Target, a DUF3310 domain-containing protein from Bifidobacteriaceae: MSTPEYYKYDDGETHFECFDISRYYSGDWARVIQYVFRWQKKGGVEDLEKALACAKDARGNGMTPHPIIKSHILRRTINKKLYILWTQDFSNASKVWKNIKMHYDATDEVIDALEEMIRGAK

Starting binder, an 84-residue minibinder: GLEEIRRHLAEIRRLYPELAEAYRRYKASGRRDRALKKRVFDVDEQLWHQFMQALTLIEAVGSGSDPDVREVEQKSDAVYDLAE

In silico complex, binder last:
Amino acid sequence: MSTPEYYKYDDGETHFECFDISRYYSGDWARVIQYVFRWQKKGGVEDLEKALACAKDARGNGMTPHPIIKSHILRRTINKKLYILWTQDFSNASKVWKNIKMHYDATDEVIDALEEMIRGAK
Amino acid sequence: GLEEIRRHLAEIRRLYPELAEAYRRYKASGRRDRALKKRVFDVDEQLWHQFMQALTLIEAVGSGSDPDVREVEQKSDAVYDLAE
Repeated sequence: MSTPEYYKYDDGETHFECFDISRYYSGDWARVIQYVFRWQKKGGVEDLEKALACAKDARGNGMTPHPIIKSHILRRTINKKLYILWTQDFSNASKVWKNIKMHYDATDEVIDALEEMIRGAK
Repeated sequence: GLEEIRRHLAEIRRLYPELAEAYRRYKASGRRDRALKKRVFDVDEQLWHQFMQALTLIEAVGSGSDPDVREVEQKSDAVYDLAE
């Protein structure tokens, strides 16, 4: 099955899908990544609100925005993709992408970024 | 080229111990001090730029045999352990 266009990143030089990042995170954080990745092309502000709900649920359960893999090679590739999303301000979400890279204790920073994005989109 | 990779490595060598110390201080505070947390984030962001610039150049060369290239790769892998 082909990936929807709203889950594809392509700048002519680098190509990847949202799932190349999100599959390596816990359930709530995977959904945060997916909603933020697609929001401008699909759900709009409602997707940001869903992301915020997932991040708050993760906070309540003590789950940090930490990839659940130990492979150094995979960590490098995930970090390269997040770096691209951050530096390109993909989906107007640079503050989310840079804080998803922090392996622990960045949950509040992601929540703050999502709240800021929601305010700016309304 | 290798000369540009080495310029990034010089910054990595400067920043990596700064990040290690910032994490140490932040962890010692019980991970609650906001100024120490901000320091960790600021140094990590700078180091992340240097790693990604260097690693992109290394990919273009297609070889990891140079000791300086190996150091960039080794430090980029080890940085994940600093947060522990």

The target site is mostly helical and rich in positive charge, with R75, R76, K80, K98 and K101 surrounding the nonpolar surfaces of Y83, W86 and M102. Beside them lie a target loop, H103 to A106, and the acidic E109. The binder lays helix 2 across the middle, with helix 1 by the loop and helix 3 by the arginines.

All structures and binding effects here are predicted by a model, and none is an experimental finding. Each mutant is made from, and compared with, the working design: the best binder so far, initially the starting sequence.

Problem: What do E45->L and M52->L, both in helix 2, do?

Solution: Predicted affinity decreases sharply, and the mutant cannot be placed reliably. Binder E45 normally pairs with target K98, while binder M52 rests against target K80 and Y83. Leucine cannot form a salt bridge, which may contribute.

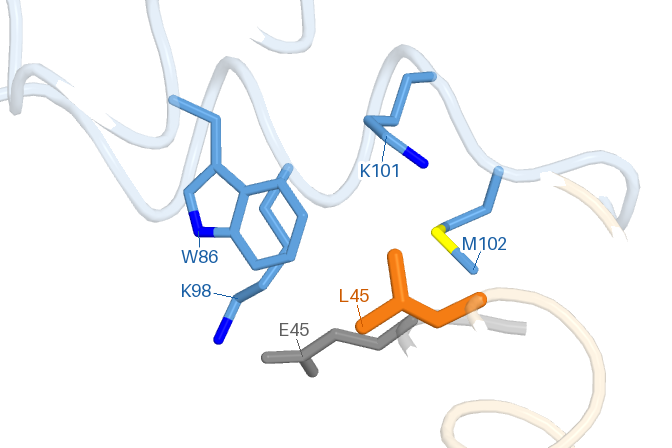
E45->L near target W86, K98, K101 and M102, with the old side chain gray, the new one orange and target residues blue. Only one of the repeated predictions is pictured each time, with dashes for its possible hydrogen bonds; some don't hold up in repeat predictions, and the text doesn't count them.

Problem: How do two aromatics in helix 2, K37->W and E45->Y, fare?

Solution: They bring a large decrease in predicted affinity and an uncertain pose. The original residues form salt bridges with target E109 and K98, respectively, and neutral rings probably cannot stand in for those charges.

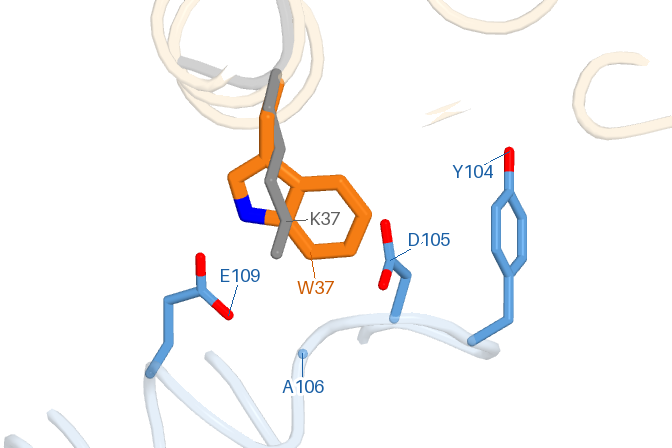
K37->W overlaid on the earlier pose, beside target Y104, D105, A106 and E109.

Problem: What follows from K37->N and Q53->L in helix 2, with Y80->S in helix 3?

Solution: Predicted affinity decreases greatly, and no dependable pose emerges. Asparagine lacks the charge that pairs with target E109, and serine is probably too short to reach target R75, N79 and H103 as tyrosine does.

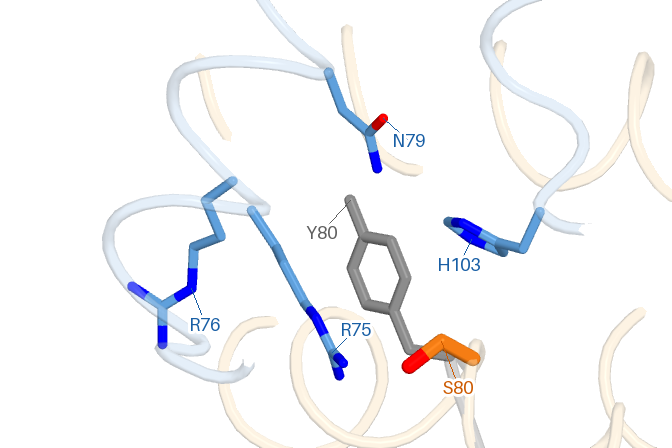
Y80->S overlaid on the earlier pose, with target R75, R76, N79 and H103.

Problem: Suppose E59->I in helix 2 joins S76->P and D77->H in helix 3. What happens?

Solution: Predicted affinity decreases steeply. Binder E59 and D77 give up salt bridges to target K80 and R76, and none of the new residues keeps a lasting contact. Proline, lacking a backbone NH, may also disturb the helix.

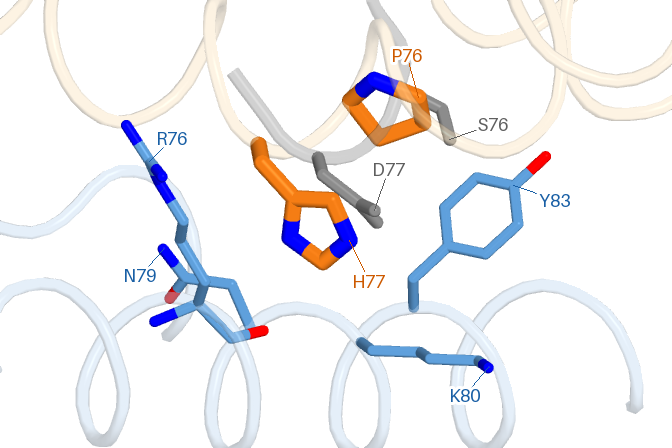
D77->H and S76->P near target R76, N79, K80 and Y83, with the old binder overlaid on the new pose.

Problem: What about R31->W in a loop, E45->L and W48->T in helix 2, and E73->Q in helix 3?

Solution: The decrease in predicted affinity is large, with no trustworthy pose. Binder R31 and E73 only graze the target, whereas binder W48 lies against target L82, Y83, W86, K98 and K101. Losing that ring or the charge of binder E45 could matter, but the effects cannot be separated.

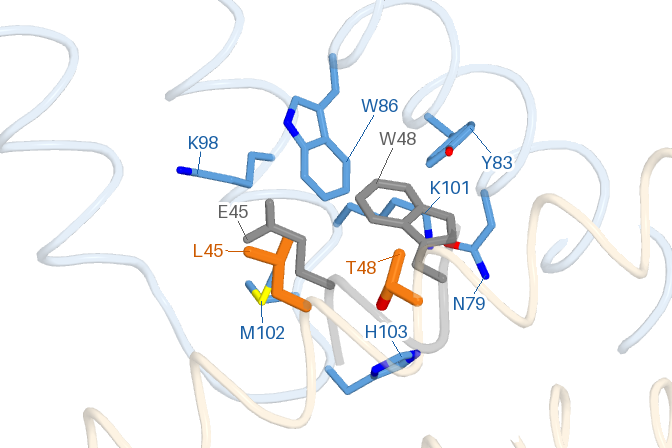
W48->T and E45->L facing target Y83, W86, K98 and K101.

Problem: Do Y26->F in helix 1 and R31->Y in the following loop help or hurt?

Solution: Predicted affinity decreases markedly. Phenylalanine lacks the hydroxyl with which binder Y26 hydrogen-bonds to target D105, and neither new ring settles on the target. Removing an arginine near that aspartate may add to the cost.

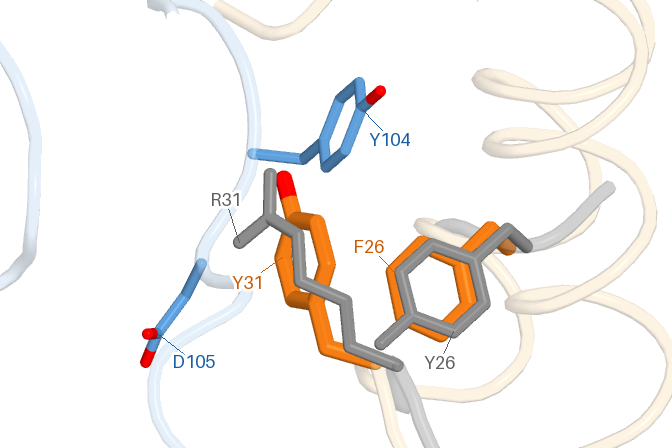
Y26->F and R31->Y beside target Y104 and D105.

Problem: How does the binder respond to F41->V and E59->R in helix 2, plus D77->S and A83->I in helix 3?

Solution: Its predicted affinity decreases strongly, and its placement becomes unreliable. Valine probably cannot fill the space binder F41 occupies against target M102, A106 and E109. The acidic partners of target K80 and R76 also disappear, one replaced by a positive charge.

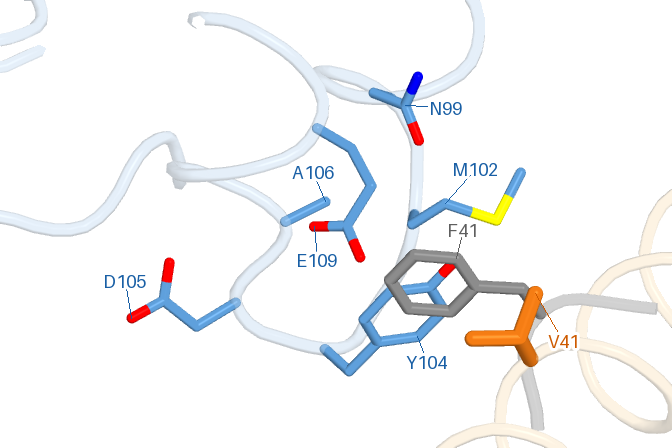
F41->V among target M102, D105, A106 and E109.

Problem: What comes of D42->S, W48->K and Q53->R in helix 2, with A83->V in helix 3?

Solution: Predicted affinity decreases by a wide margin. Binder K48 hydrogen-bonds to the backbone of target K101 but brings like charges together, and binder D44 and E45 lose their salt bridges to target K101 and K98. A more positive helix seems ill suited to this basic surface.

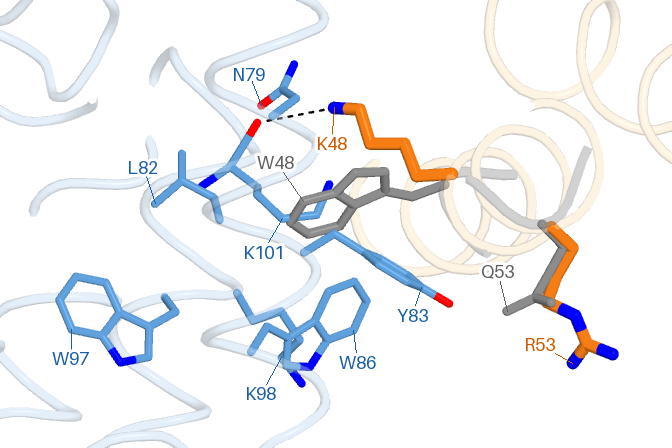
W48->K and Q53->R opposite target Y83, W86, K98 and K101.

Problem: Y26->W in helix 1 and D44->E in helix 2 each enlarge a side chain. With what result?

Solution: A large decrease in predicted affinity results. Binder W26 leans on target Y104 in place of the hydrogen bond to target D105, and binder E44 turns from target K101 to H103. Binder W48 also leaves target L82, Y83 and W86, suggesting that even conservative mutations can shift the interface.

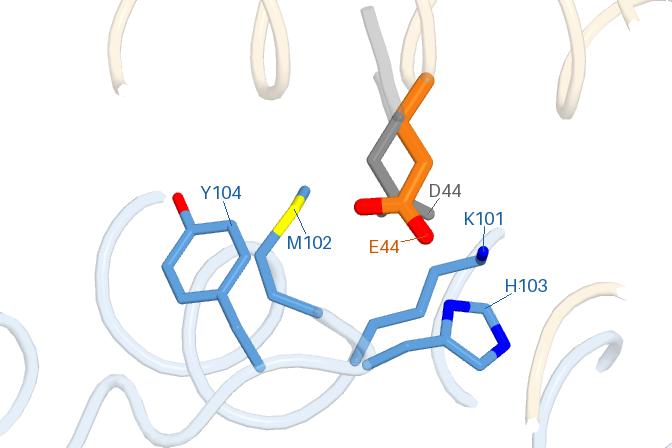
D44->E with target K101, M102, H103 and Y104.

Problem: What is the effect of the helix 1 pair Y26->S and K27->E?

Solution: Predicted affinity decreases sharply, leaving the pose in doubt. Binder K27 has no persistent target contact, so the simpler inference is that serine cannot reach target D105 as tyrosine does, although the charge reversal may matter too.

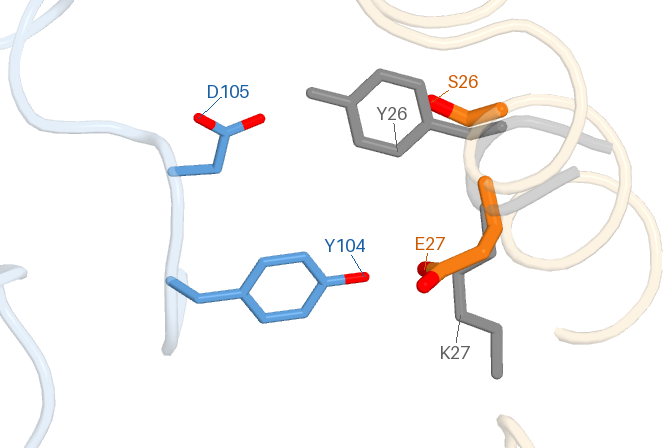
K27->E and Y26->S overlaid on the earlier pose, near target Y104 and D105.

Problem: Where do D44->G and E45->I in helix 2, with D77->N and A83->S in helix 3, lead?

Solution: Predicted affinity decreases substantially. Binder I45 nestles against target W86, K98 and M102, and binder N77 hydrogen-bonds to target R76, but the salt bridges of the replaced acids are gone. Binder W48 slips off target L82, Y83 and W86. The new packing apparently cannot compensate, and glycine may loosen the helix.

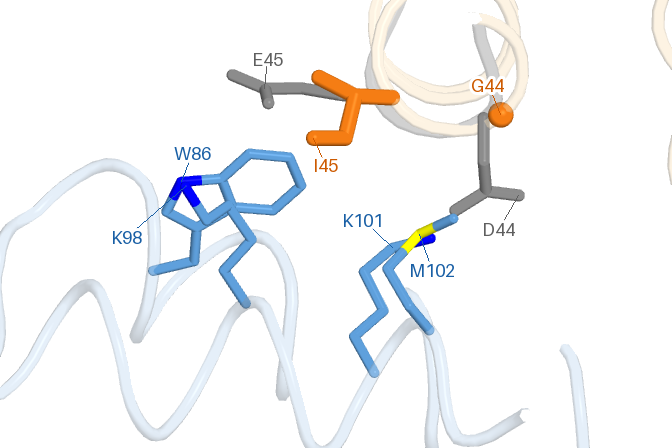
E45->I and D44->G against target W86, K98, K101 and M102.

Problem: How does a mutant with R31->A in the loop and D44->S and E45->Q in helix 2 compare?

Solution: Its predicted affinity decreases greatly, and the model finds no convincing placement. Serine and glutamine remain polar but offer no charge to target K101 and K98, so polarity alone may be insufficient here.

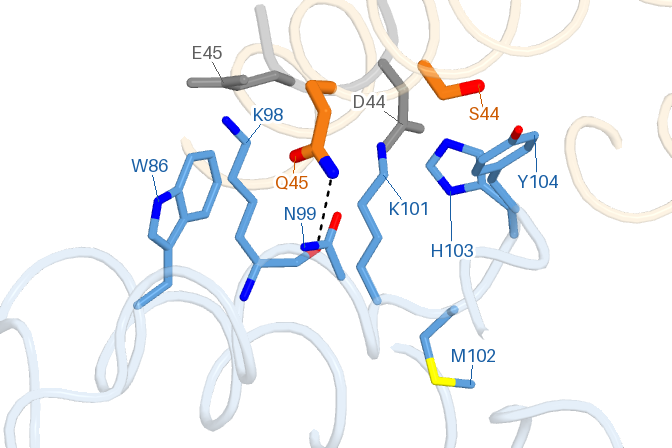
E45->Q and D44->S near target W86, K98, K101 and H103.

Problem: What happens with W48->Q in helix 2 and Y80->E in helix 3?

Solution: Predicted affinity increases, and this mutant becomes the working design. Binder Q48 trades broad packing for a hydrogen bond to target K101. Binder E80 keeps tyrosine's contacts with target N79 and H103 while forming a salt bridge with target R75. Binder D44 loses its bridge to target K101, yet polar partners for these basic residues seem to outweigh the losses. Neither mutation can be credited alone.

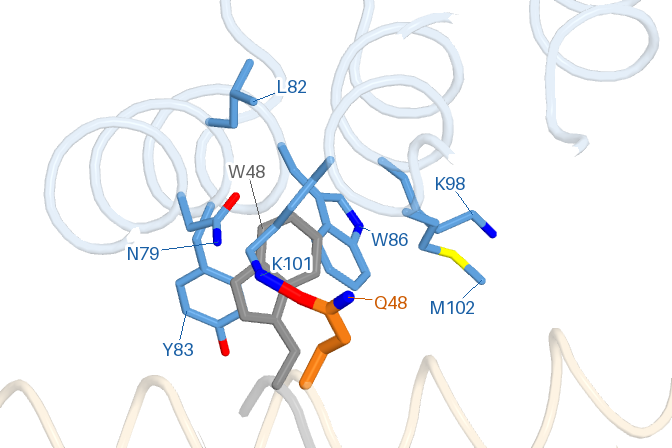
W48->Q among target L82, Y83, W86, K98 and K101.

Problem: What do R31->Y in the loop, F41->W in helix 2, and E73->R and A83->I in helix 3 produce?

Solution: Predicted affinity decreases steeply. Binder W41 hydrogen-bonds to target N99 and Y104 but gives up phenylalanine's packing against target A106 and E109. Target D105 loses its contacts with binder Y26 and K37, along with the salt bridge binder R31 makes in the working design. The larger ring may displace the binder along this target loop.

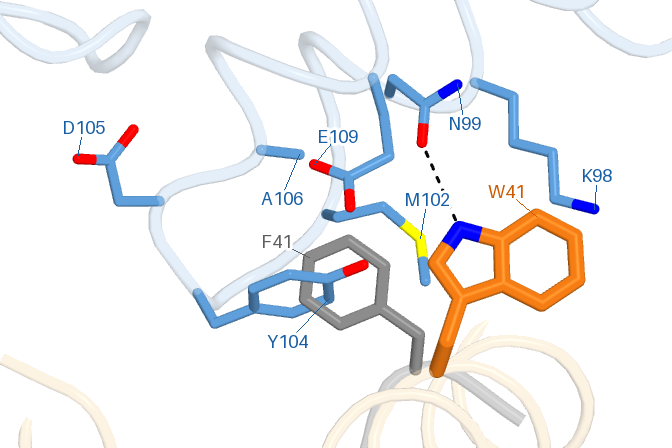
F41->W surrounded by target K98, N99, M102, Y104 and D105.

Problem: How about Y26->R in helix 1, E80->H in helix 3 and E84->I at the C-terminus?

Solution: There is a large decrease in predicted affinity. Binder H80 only brushes target R75, N79 and H103, plausibly because it lacks glutamate's charge. Binder R26 fails to engage target D105 despite their opposite charges, and binder R31 loses its salt bridge there.

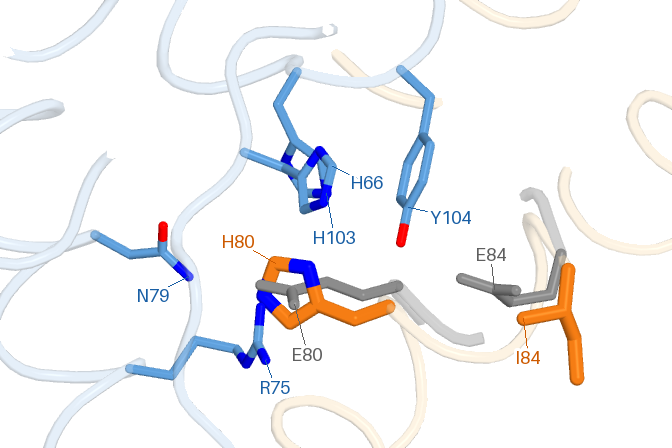
E80->H and E84->I with target H66, R75, N79, H103 and Y104.

Problem: Which way do K37->Y and M52->F in helix 2 move the prediction?

Solution: Predicted affinity decreases heavily, and the pose is unresolved. Binder K37 normally links the backbone of target D105 with the carboxylate of target E109, a role tyrosine is unlikely to fill. How phenylalanine replaces methionine against target Y83 cannot be judged.

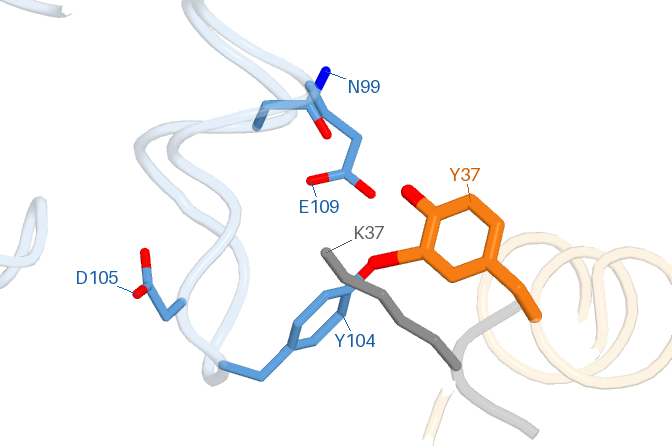
K37->Y beside target N99, Y104, D105 and E109.

Problem: What results from R31->A in the loop, M52->E in helix 2 and E84->Q at the C-terminus?

Solution: Predicted affinity increases, and all three mutations enter the working design. Binder E52 still rests on target Y83 and adds a salt bridge to target K101, a plausible source of the gain. Binder Q84 meets target H66, while binder L19 and Y23 settle against target Y104. The bridge from binder R31 to target D105 is lost and appears dispensable in this combination.

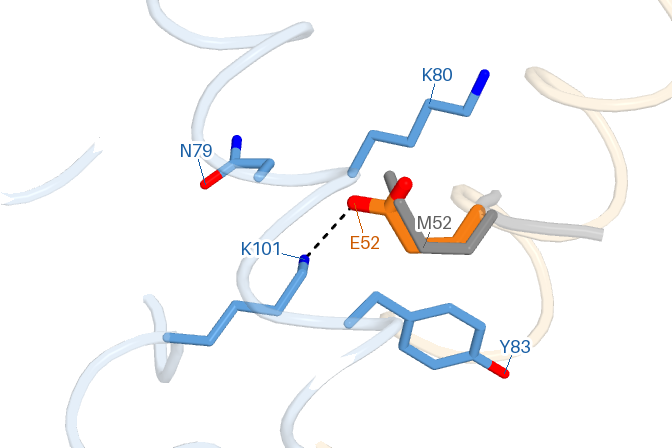
M52->E facing target N79, K80, Y83 and K101.

Problem: Consider Y23->R in helix 1, Q53->Y in helix 2, and E80->L and D81->Q in helix 3. What changes?

Solution: Predicted affinity decreases markedly. Binder L80 touches target R75 but cannot make glutamate's hydrogen bonds to target N79 and H103, and binder Q81 loses aspartate's bond to target H72. Binder R23 still lies against target Y104, so the polar losses on helix 3 look the likelier cause.

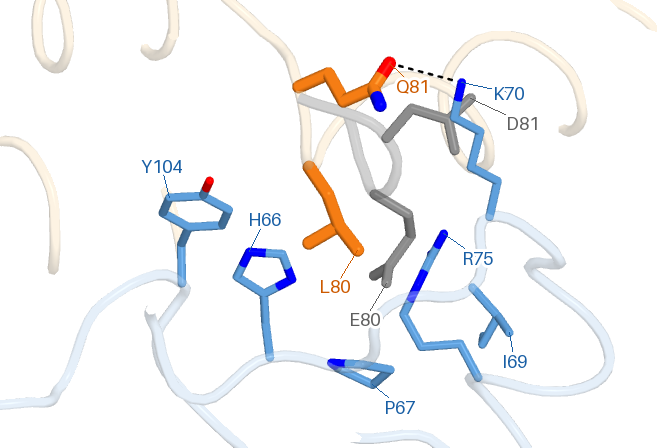
E80->L and D81->Q near target H66, K70, R75 and Y104, with the old binder overlaid on the new pose.

Problem: What do E18->Q in helix 1, D44->W and Q53->H in helix 2, and A83->G in helix 3 do together?

Solution: Predicted affinity increases, making this mutant the working design. Binder W44 exchanges aspartate's hydrogen bonds to target H103 for packing across target W86, K98, K101 and M102, where the lysines' hydrocarbon stems can support a ring. Binder Y23 shifts from target Y104 to M102 and D105, and binder K37 regains its bond to the backbone of target D105. The other new residues make little or no contact, so tryptophan is the likeliest contributor, though it is not tested alone.

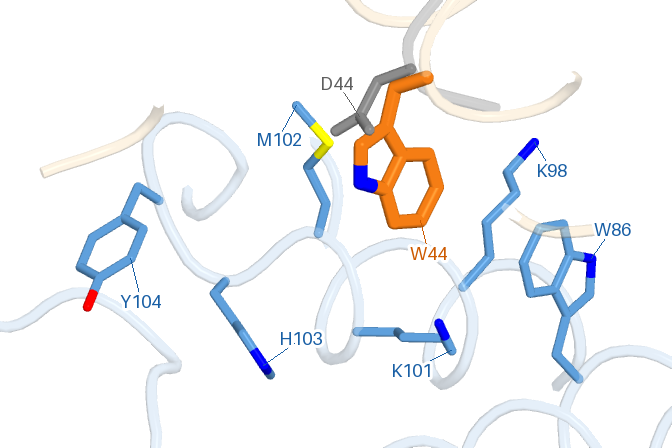
D44->W against target W86, K98, K101 and M102.

The best design overall, with predicted affinity far above the start and a confidently modelled interface, is: GLEEIRRHLAEIRRLYPQLAEAYRRYKASGARDRALKKRVFDVWEQLQHQFEHALTLIEAVGSGSDPDVREVEQKSDAVEDLGQ

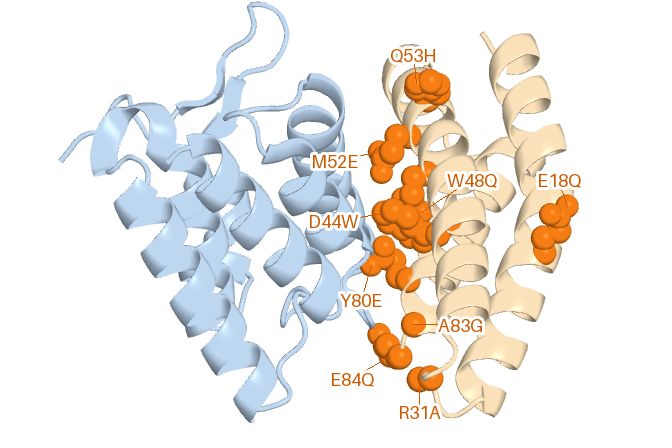
The whole final complex, with the target pale blue, the binder pale orange and side chains that differ from the start as orange spheres.

The predictions favor a binder that meets this target's positive charges with acids. Binder E45, E52 and E59 on helix 2 pair with target K98, K101 and K80, respectively, and binder D77 and E80 on helix 3 pair with target R76 and R75. At the acidic edge the preference reverses: binder K37 engages target E109 and the backbone of target D105, while binder Y23 and Y26 also contact that aspartate.

Rings are favored in particular places: binder F41 over target M102 and A106, binder W44 over target W86 and M102, and binder H49 against target Y83 and W86. Binder positions 48 and 80 do better together as glutamine and glutamate than as the original aromatics.

The predictions disfavor adding positive charge opposite the target's lysines and arginines, removing the acids at binder positions 45, 59, 77 and 80, replacing binder Y26, K37 or F41, and putting proline in helix 3. Since every mutant combines several mutations, these preferences are inferred from combinations and remain unproven for any single residue.